Antibody Fv design against a Flavobacterium DKNYY domain-containing protein

The target is a DKNYY domain-containing protein from Flavobacterium, possibly a single domain of it.

Target sequence: MQFDLKDSIKLTHIKNQFYRSETGHLYEKTIAAKEIKNKLTDFTYFNGSLFQQIDPITFRPLDGWYAKDQNYVYFYRPTSGGMQLSKINNADPKTFKLLSGHYRYAKDKNYFYDESEVISGFTPSKTNLKLDRKKRVSEMSCDTKKFKFEVVD

Starting Fv: VH: EVQLVESGGGLVQPGGSLRLSCAASGFKIRHRDMHWVRQAPGKGLEWVASIDPGDRQTSYADSVKGRFTISADTSKNTAYLQMNSLRAEDTAVYYCAREDTKPFYQPYTLYLGYWGQGTLVTVSS VL: DIQMTQSPSSLSASVGDRVTITCRASQSILLALAWYQQKPGSAPSLLIYSASNLQSGVPSRFSGSRSGTDFTLTISSLQPEDFATYYCQQHYDFPVPTFGQGTKVEIK

Co-folded model of the target and the binder:
């Protein structure tokens, strides 16, 4: 389903559920239900209200629950109250990337992240990453400290 | 590895109180809604309560409102269920569970991906 | 509250049989339905999320489907380890999550 007549604009897919209009505005594709002739009917809905504070020109989703623009990195995940999108303080968007095989763990040049939070005691330049047989990061170690990642198929 | 371990079950008289604990490992509970689900002997599953440990928002089944309180201590990575004014019908195995979702694509769906082993609460004279 | 009406409450089947279990939601829950398997003495474990997606490690003989507010779990060829109780559960945004009454699959 498209927007109503005044909102009938072409949307270009970026990645995952995210779309962009020709004017650069961001939308999240979702599904809602509506009663039509006393019958419950599913329809596609594009929600644009969640992105008022993001630079829409440079915005791009990463894999998993992360996205960025030229200035900031964002964490977004579904909750019972809907999609939450929040800024990750001090994350470096130039070097930020998802850890191999994950959707909620990442690193940049300075830190490792568990969702939106820094994992204390690990510096990327000093930390050894262990991969499992499927090339997914399963563990990291720095001196005597270890962190075991939740690996999901 | 994600693990949830319940404790604190036991025998208690009607009108009594009991506090259940759910120790989590392999993840930080502040990142996930935590649930209590109970199962009376020979019966089905009944959702009891949930908490978002990040903002401490809670929800309860009508059958336990006013008597049970769910809480979390993120520094101990542990969720709790305080059960007061216990009744015979509260007799059940109590499971702690972590709410999960898949990371990609709409629509969002939520489910209980990890469960503890359960702890038995018996309310009997 | 969203009520989940699960049927049948029990069934008897033989190894190799095709088994179907249904849940009906009292209102639209979109795809927010999960199926759980519970063996005696154990906690439930997730089989299917989002109505039709198999959890990792679940055999392909399990499948889920949706038609409006009607949801079906199918086991295409029952195996000995599939004798268990099965529950559906909705967790749409609000109201609170609710379970179906359960379906016990027994050896015939």
């Amino acid at each position: 389903m498209q927007f109503d007549l005044k909102d009938s604009i072409k949307l270009t897919h970026i990645k995952n559920q995210f779309y962009r209009s020709e004017t650069g505005h961001l939308y999240e594709k979702t599904i809602a239900a509506k009663e039509i002739k006393n019958k419950l009917t599913d329809f596609t809905y594009f929600n644009g209200s969640l992105f008022q504070q993001i630079d829409p020109i440079t915005f791009r989703p990463l894999d998993g629950w992360y996205a960025k623009d030229q200035n900031y990195v964002y964490f977004y995940r579904p909750t019972s109250g809907g999609m939450q999108l929040s800024k990750i303080n001090n994350a470096d968007p130039k070097t930020f990337k998802l850890l191999s095989g994950h959707y909620r763990y990442a690193k940049d040049k300075n830190y490792f992240y568990d969702e939106s939070e820094v994992i204390s005691g690990f510096t990327p330049s000093k930390t050894n990453l262990k991969l499992d047989r499927k090339k997914r990061v399963s563990e990291m170690s720095c001196d005597t400290k270890k962190f075991k990642f939740e690996v999901v198929d | 590895e994600v693990q949830l371990v319940e404790s604190g079950g036991g025998l208690v008289q009607p009108g009594g109180s009991l506090r259940l604990s759910c120790a989590a490992s392999g993840f930080k509970i502040r990142h996930r809604d935590m649930h209590w689900v109970r199962q009376a002997p020979g019966k089905g599953l009944e959702w009891v309560a949930s908490i978002d440990p990040g903002d401490r928002q809670t929800s309860y089944a009508d059958s336990v409102k006013g008597r049970f309180t769910i809480s979390a201590d993120t520094s101990k990575n542990t969720a709790y269920l305080q059960m007061n004014s216990l009744r015979a019908e509260d007799t059940a195995v109590y499971y702690c569970a972590r709410e999960d979702t898949k990371p990609f694509y709409q629509p969002y769906t939520l489910y209980l991906g990890y469960w503890g082993q359960g702890t038995l609460v018996t309310v009997s004279s | 509250d969203i009520q989940m009406t699960q049927s049948p409450s029990s069934l008897s089947a033989s190894v190799g049989d095709r088994v179907t279990i249904t849940c009906r939601a009292s209102q639209s829950i979109l795809l927010a339905l999960a199926w759980y398997q519970q063996k005696p003495g154990s906690a439930p474990s997730l089989l299917i999320y989002s109505a039709s997606n198999l959890q990792s490690g679940v055999p392909s003989r399990f499948s889920g489907s949706r038609s409006g507010t009607d949801f079906t779990l199918t086991i295409s060829s029952l195996q000995p380890e599939d004798f268990a109780t099965y529950y559906c559960q909705q967790h749409y945004d609000f109201p609170v999550p609710t379970f179906g009454q359960g379906t016990k699959v027994e050896i015939k």

The site spans strands and loops, including Trp65, the stretch from Tyr76 to Gly81, and acidic residues such as Glu115, Glu117 and Glu150. Antibody residues are marked VH or VL and numbered sequentially along each chain; unmarked residues belong to the target. All structures and binding effects here are computed, not measured, and may be mistaken.

1. VH aspartate 33 to phenylalanine and VH glutamate 99 to serine together reduce predicted binding relative to the starting design. Both original side chains only graze Ser80. The mutant has no reliable pose, so neither mutation can be singled out.

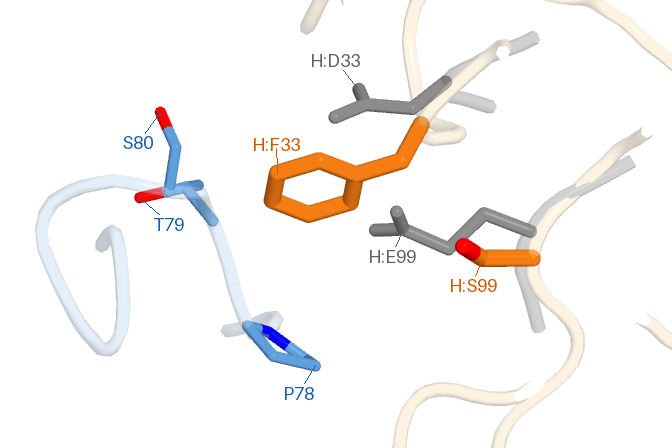
VH aspartate 33 to phenylalanine and glutamate 99 to serine near Pro78, Thr79 and Ser80, with old side chains gray, new ones orange and target residues blue. Throughout, dashed lines are the polar contacts of just the one model drawn; the description keeps to bonds found in a majority of the models.

2. With VH tyrosine 105 to tryptophan and VH tyrosine 108 to leucine, predicted binding is essentially unchanged. Position 105 shifts from Asn16 to Gln17, while the leucine loses the tyrosine's hydrogen bond to Gln17 and its packing against Pro78 and Met83. A new contact between VL Phe94 and Ser80 may partly compensate. Neither mutation is kept.

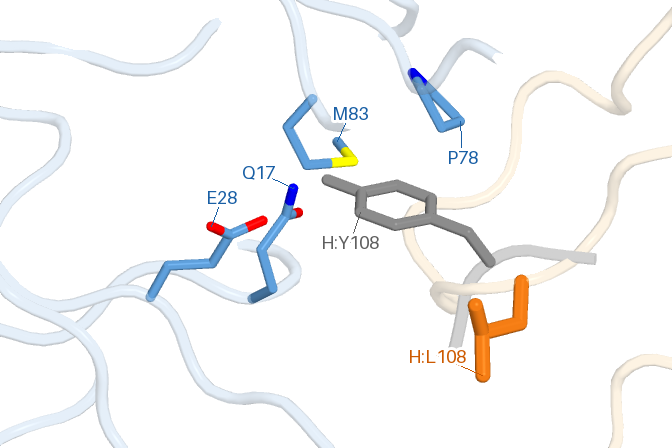
VH tyrosine 108 to leucine, with Gln17, Glu28, Pro78 and Met83.

3. This design combines VH arginine 98 to glutamine, VH leucine 110 to phenylalanine and VL leucine 30 to glutamine, and ranks lower. Originally the arginine forms a salt bridge with Glu150, VH Leu110 rests on Thr79 and Ser80, and VL Leu30 covers hydrophobic Ile31, Ala32 and Ala33. Glutamine plausibly suits neither a charge pair nor a greasy patch, but no dependable pose shows which change matters.

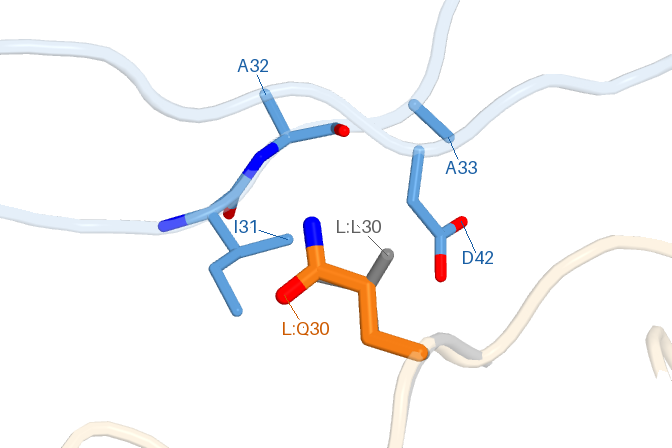
VL leucine 30 to glutamine, overlaid on the earlier pose, with Ile31, Ala32, Ala33 and Asp42.

4. VH arginine 98 to asparagine, paired with VH glutamate 99 to serine, reduces predicted binding. The pose is uncertain. Neutral asparagine cannot reproduce the salt bridge to Glu150, though the serine, shared with design 1, could equally be responsible.

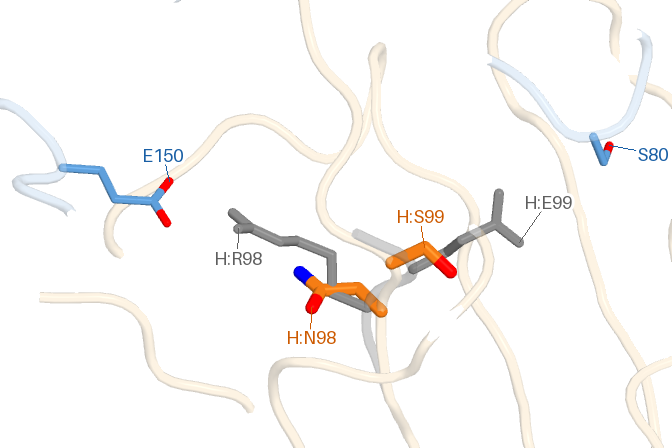
VH arginine 98 to asparagine and glutamate 99 to serine, overlaid on the earlier pose, with Ser80 and Glu150.

5. VL histidine 91 to serine and VL phenylalanine 94 to tyrosine improve predicted binding. Both old residues merely brush Ser80; now the serine has no stable contact and the tyrosine packs against Ser80. That closer fit may outweigh losses elsewhere, including the hydrogen bond from VH Tyr108 to Gln17, although neither mutation is tested alone. This design becomes the current lead.

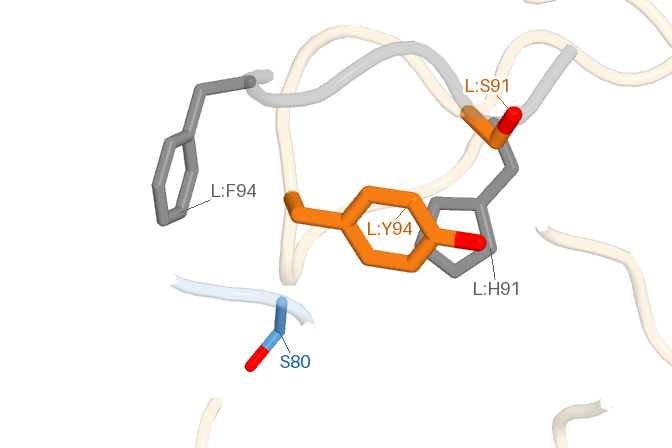
VL phenylalanine 94 to tyrosine and histidine 91 to serine, with Ser80.

6. VH glycine 54 to lysine leaves predicted binding about the same. Neither residue makes steady contact from this CDR-H2 position, so the added charge apparently finds no partner. The current lead stays.

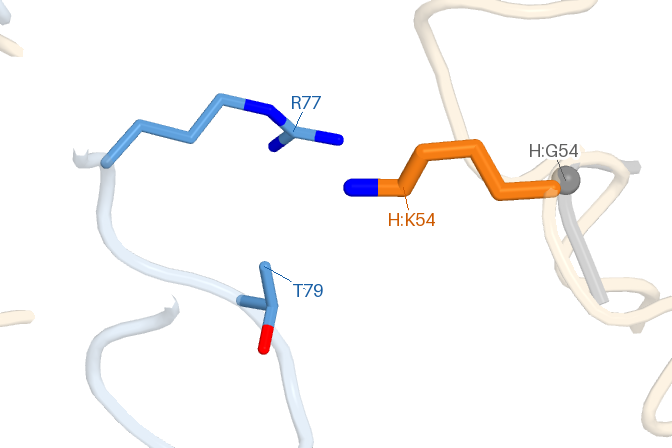
VH glycine 54 to lysine, with Arg77 and Thr79.

7. A design carrying VH glycine 26 to lysine, VH phenylalanine 27 to serine and VH proline 103 to tyrosine ranks far lower. In the current lead, the first two sit at the fringe of Glu150 and the proline packs against the target's Tyr103. Replacing glycine, an aromatic ring and proline could reshape both loops, but the mutant cannot be placed reliably.

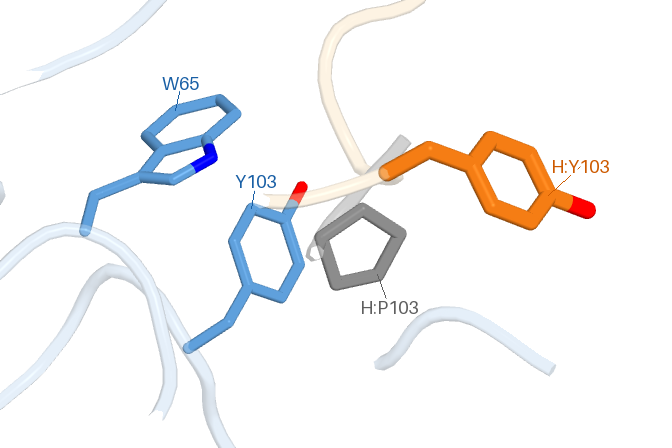
VH proline 103 to tyrosine, overlaid on the earlier pose, with target Trp65 and Tyr103.

8. After VL serine 56 to lysine, predicted binding is reduced. The serine lightly touches Asp153. A lysine might be expected to pair with that acid, yet no convincing pose emerges, and the contacts do not explain why.

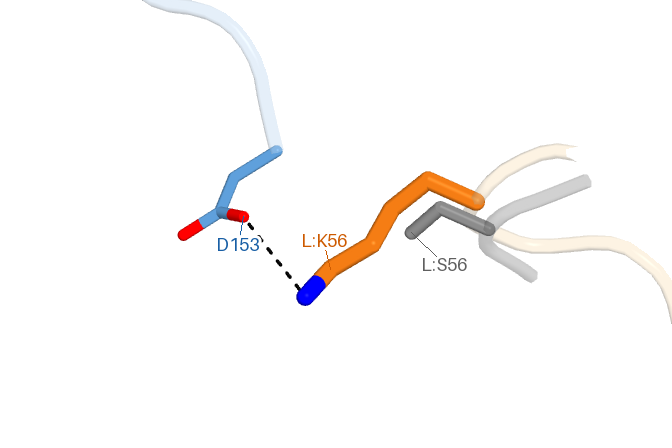
VL serine 56 to lysine, with Asp153.

9. VH aspartate 52 to tyrosine with VH phenylalanine 104 to methionine sharply reduces predicted binding. The aspartate has no steady target contact and the phenylalanine only skims Gly64. With no trustworthy mutant pose, the cause remains open.

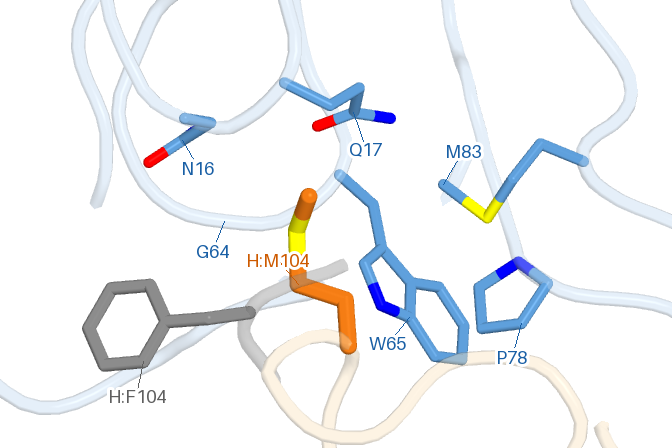
VH phenylalanine 104 to methionine, with Asn16, Gln17, Gly64 and Trp65.

10. Three VH mutations, aspartate 33 to phenylalanine, phenylalanine 104 to methionine and tyrosine 105 to aspartate, give a design that ranks higher. Position 33 trades a hydrogen bond to Ser80 for packing across Thr79, Ser80 and Gly81, small residues that a flat ring can cover. The methionine settles against Asn16 and Gly64, while position 105 gives up marginal contacts. VH Asp52 gains a hydrogen bond to Gln84, and VH Glu99 one to the Ser80 backbone, hinting that designs 1 and 9 suffer from replacing those acids. All three mutations enter the current lead, with their separate contributions unknown.

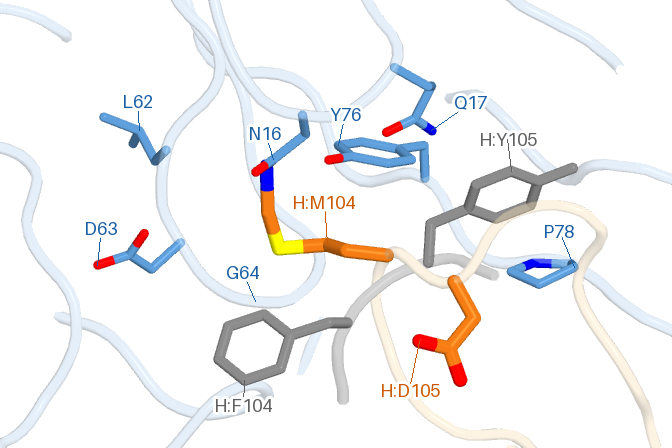
VH phenylalanine 104 to methionine and tyrosine 105 to aspartate, with Asn16, Gln17, Gly64 and Pro78.

11. VH methionine 104 to tyrosine greatly improves predicted binding. The tyrosine keeps the contacts with Asn16 and Gly64, reaches the target's Tyr103 and hydrogen-bonds to the Gly64 backbone. Its advantage probably lies in combining a ring with a hydroxyl, which both methionine and phenylalanine lack. Nearby, VH Thr101 gains packing against Arg77 and VH Tyr108 against Trp65. This is the new current lead.

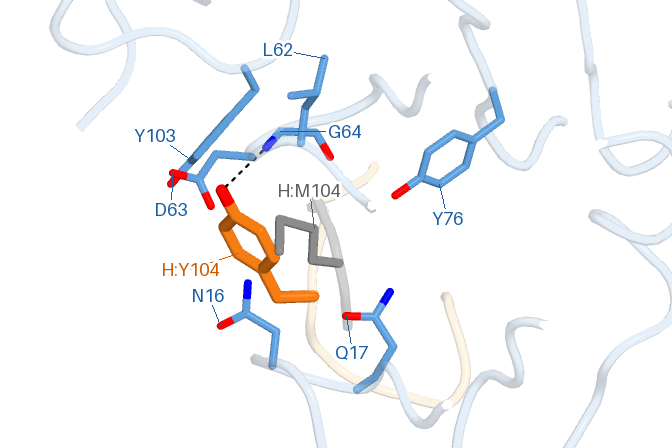
VH methionine 104 to tyrosine, with target Asn16, Asp63, Gly64 and Tyr103.

12. With VH proline 107 to methionine and VL tyrosine 94 to leucine, the design ranks lower. The leucine still packs against Ser80, but the methionine leaves the proline's place on Ile31 and only grazes Thr30. VH Tyr104 shifts toward Gln17 and Lys29, losing its Gly64 hydrogen bond. Removing the proline may loosen CDR-H3, though the leucine could also contribute.

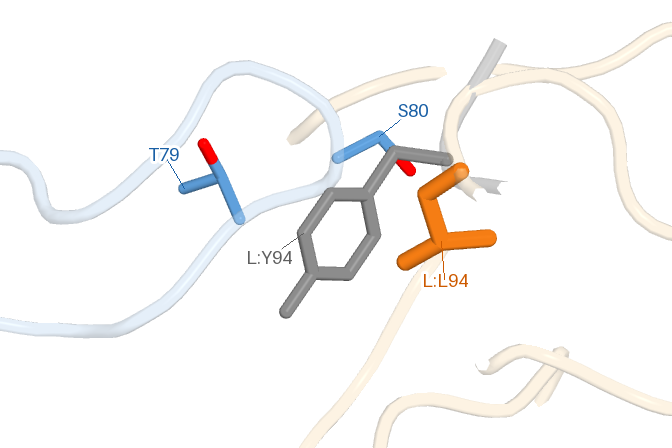
VL tyrosine 94 to leucine, with Thr79 and Ser80.

13. Predicted binding is strongly reduced by VL tyrosine 94 to histidine. The smaller, more polar ring loses steady contact with Ser80, and VH Phe33 comes away from Thr79, Ser80 and Gly81. The tyrosine thus seems to help seat both chains on this stretch.

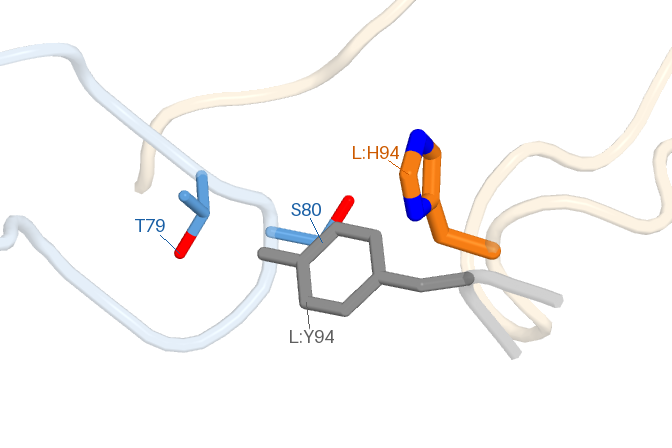
VL tyrosine 94 to histidine, with Thr79 and Ser80.

14. VH glutamine 57 to tyrosine plus VH proline 103 to tyrosine ranks far lower. Position 57 loses a faint contact with Gly81. The proline packs against the target's Trp65 and Tyr103, whereas its replacement hardly reaches Trp65, and VH Tyr104 lets go of Asn16. A compact, rigid residue appears to suit this aromatic pair, consistent with design 7, though neither design isolates it.

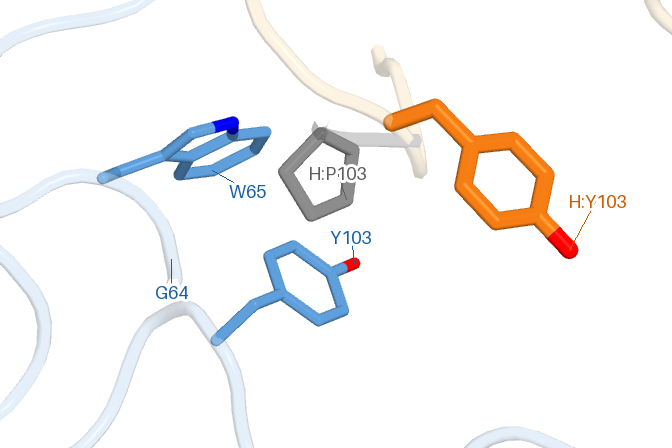
VH proline 103 to tyrosine, with target Gly64, Trp65 and Tyr103.

15. VH phenylalanine 27 to leucine causes a large drop in predicted binding. The phenylalanine only brushes Arg104 and Glu150, and the leucine still brushes Glu150, so contacts explain little. The ring may instead support the shape of CDR-H1, which would also fit the serine in design 7.

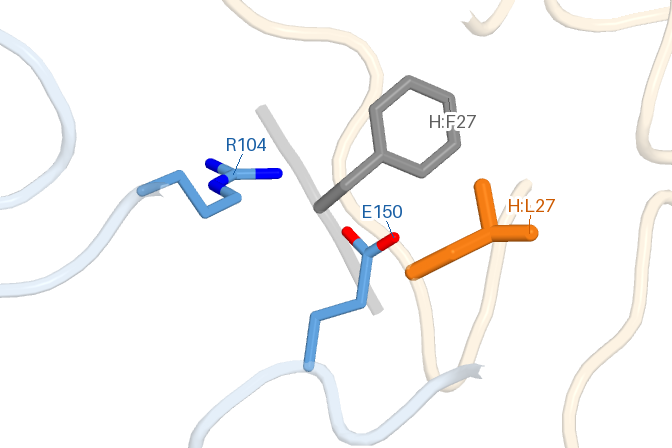
VH phenylalanine 27 to leucine, with Arg104 and Glu150.

16. With VH arginine 30 to glycine, predicted binding is effectively unchanged. The salt bridge to Glu117 disappears, suggesting that this pair adds little, as is common for charges exposed to water. The arginine is retained.

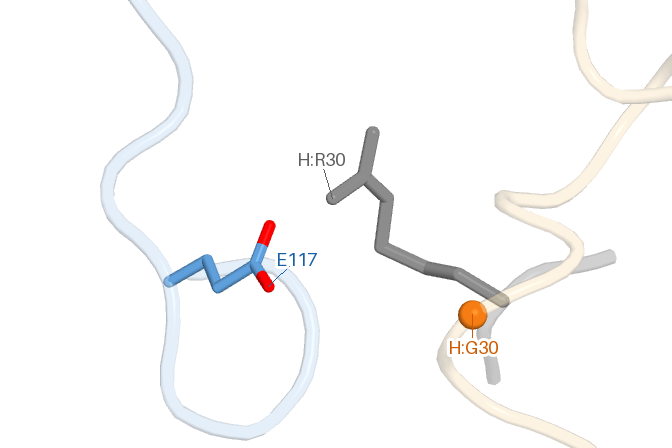
VH arginine 30 to glycine, with Glu117.

Design 11 is the best overall. It ranks far higher than the start and has a confidently modelled interface, carrying VH Phe33, Tyr104 and Asp105 with VL Ser91 and Tyr94.

Final Fv: VH: EVQLVESGGGLVQPGGSLRLSCAASGFKIRHRFMHWVRQAPGKGLEWVASIDPGDRQTSYADSVKGRFTISADTSKNTAYLQMNSLRAEDTAVYYCAREDTKPYDQPYTLYLGYWGQGTLVTVSS VL: DIQMTQSPSSLSASVGDRVTITCRASQSILLALAWYQQKPGSAPSLLIYSASNLQSGVPSRFSGSRSGTDFTLTISSLQPEDFATYYCQQSYDYPVPTFGQGTKVEIK

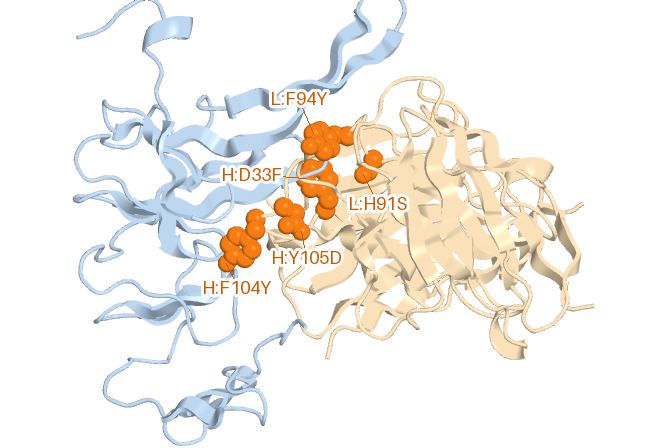
The final complex, with the target pale blue, the Fv pale orange and side chains that differ from the start as orange spheres.

The predictions favor close packing on two parts of this target. Around Gly64, Trp65 and Tyr103, they prefer a tyrosine at VH 104 that packs and bonds to the backbone, with prolines retained at VH 103 and 107. Along Thr79 to Gly81, they prefer aromatic rings at VH 33 and VL 94, with VH Glu99 hydrogen-bonding to Ser80. VL Leu30 on Ala32 and Ala33 and VH Arg98 paired with Glu150 also belong to the modelled interface, although they and VH Glu99 and the prolines are only ever changed in combination.

The predictions argue against histidine at VL 94, lysine at VL 56 and replacing the ring of VH Phe27, despite its slight contact with the target. They are largely indifferent to adding a charge at VH 54 or removing one at VH 30.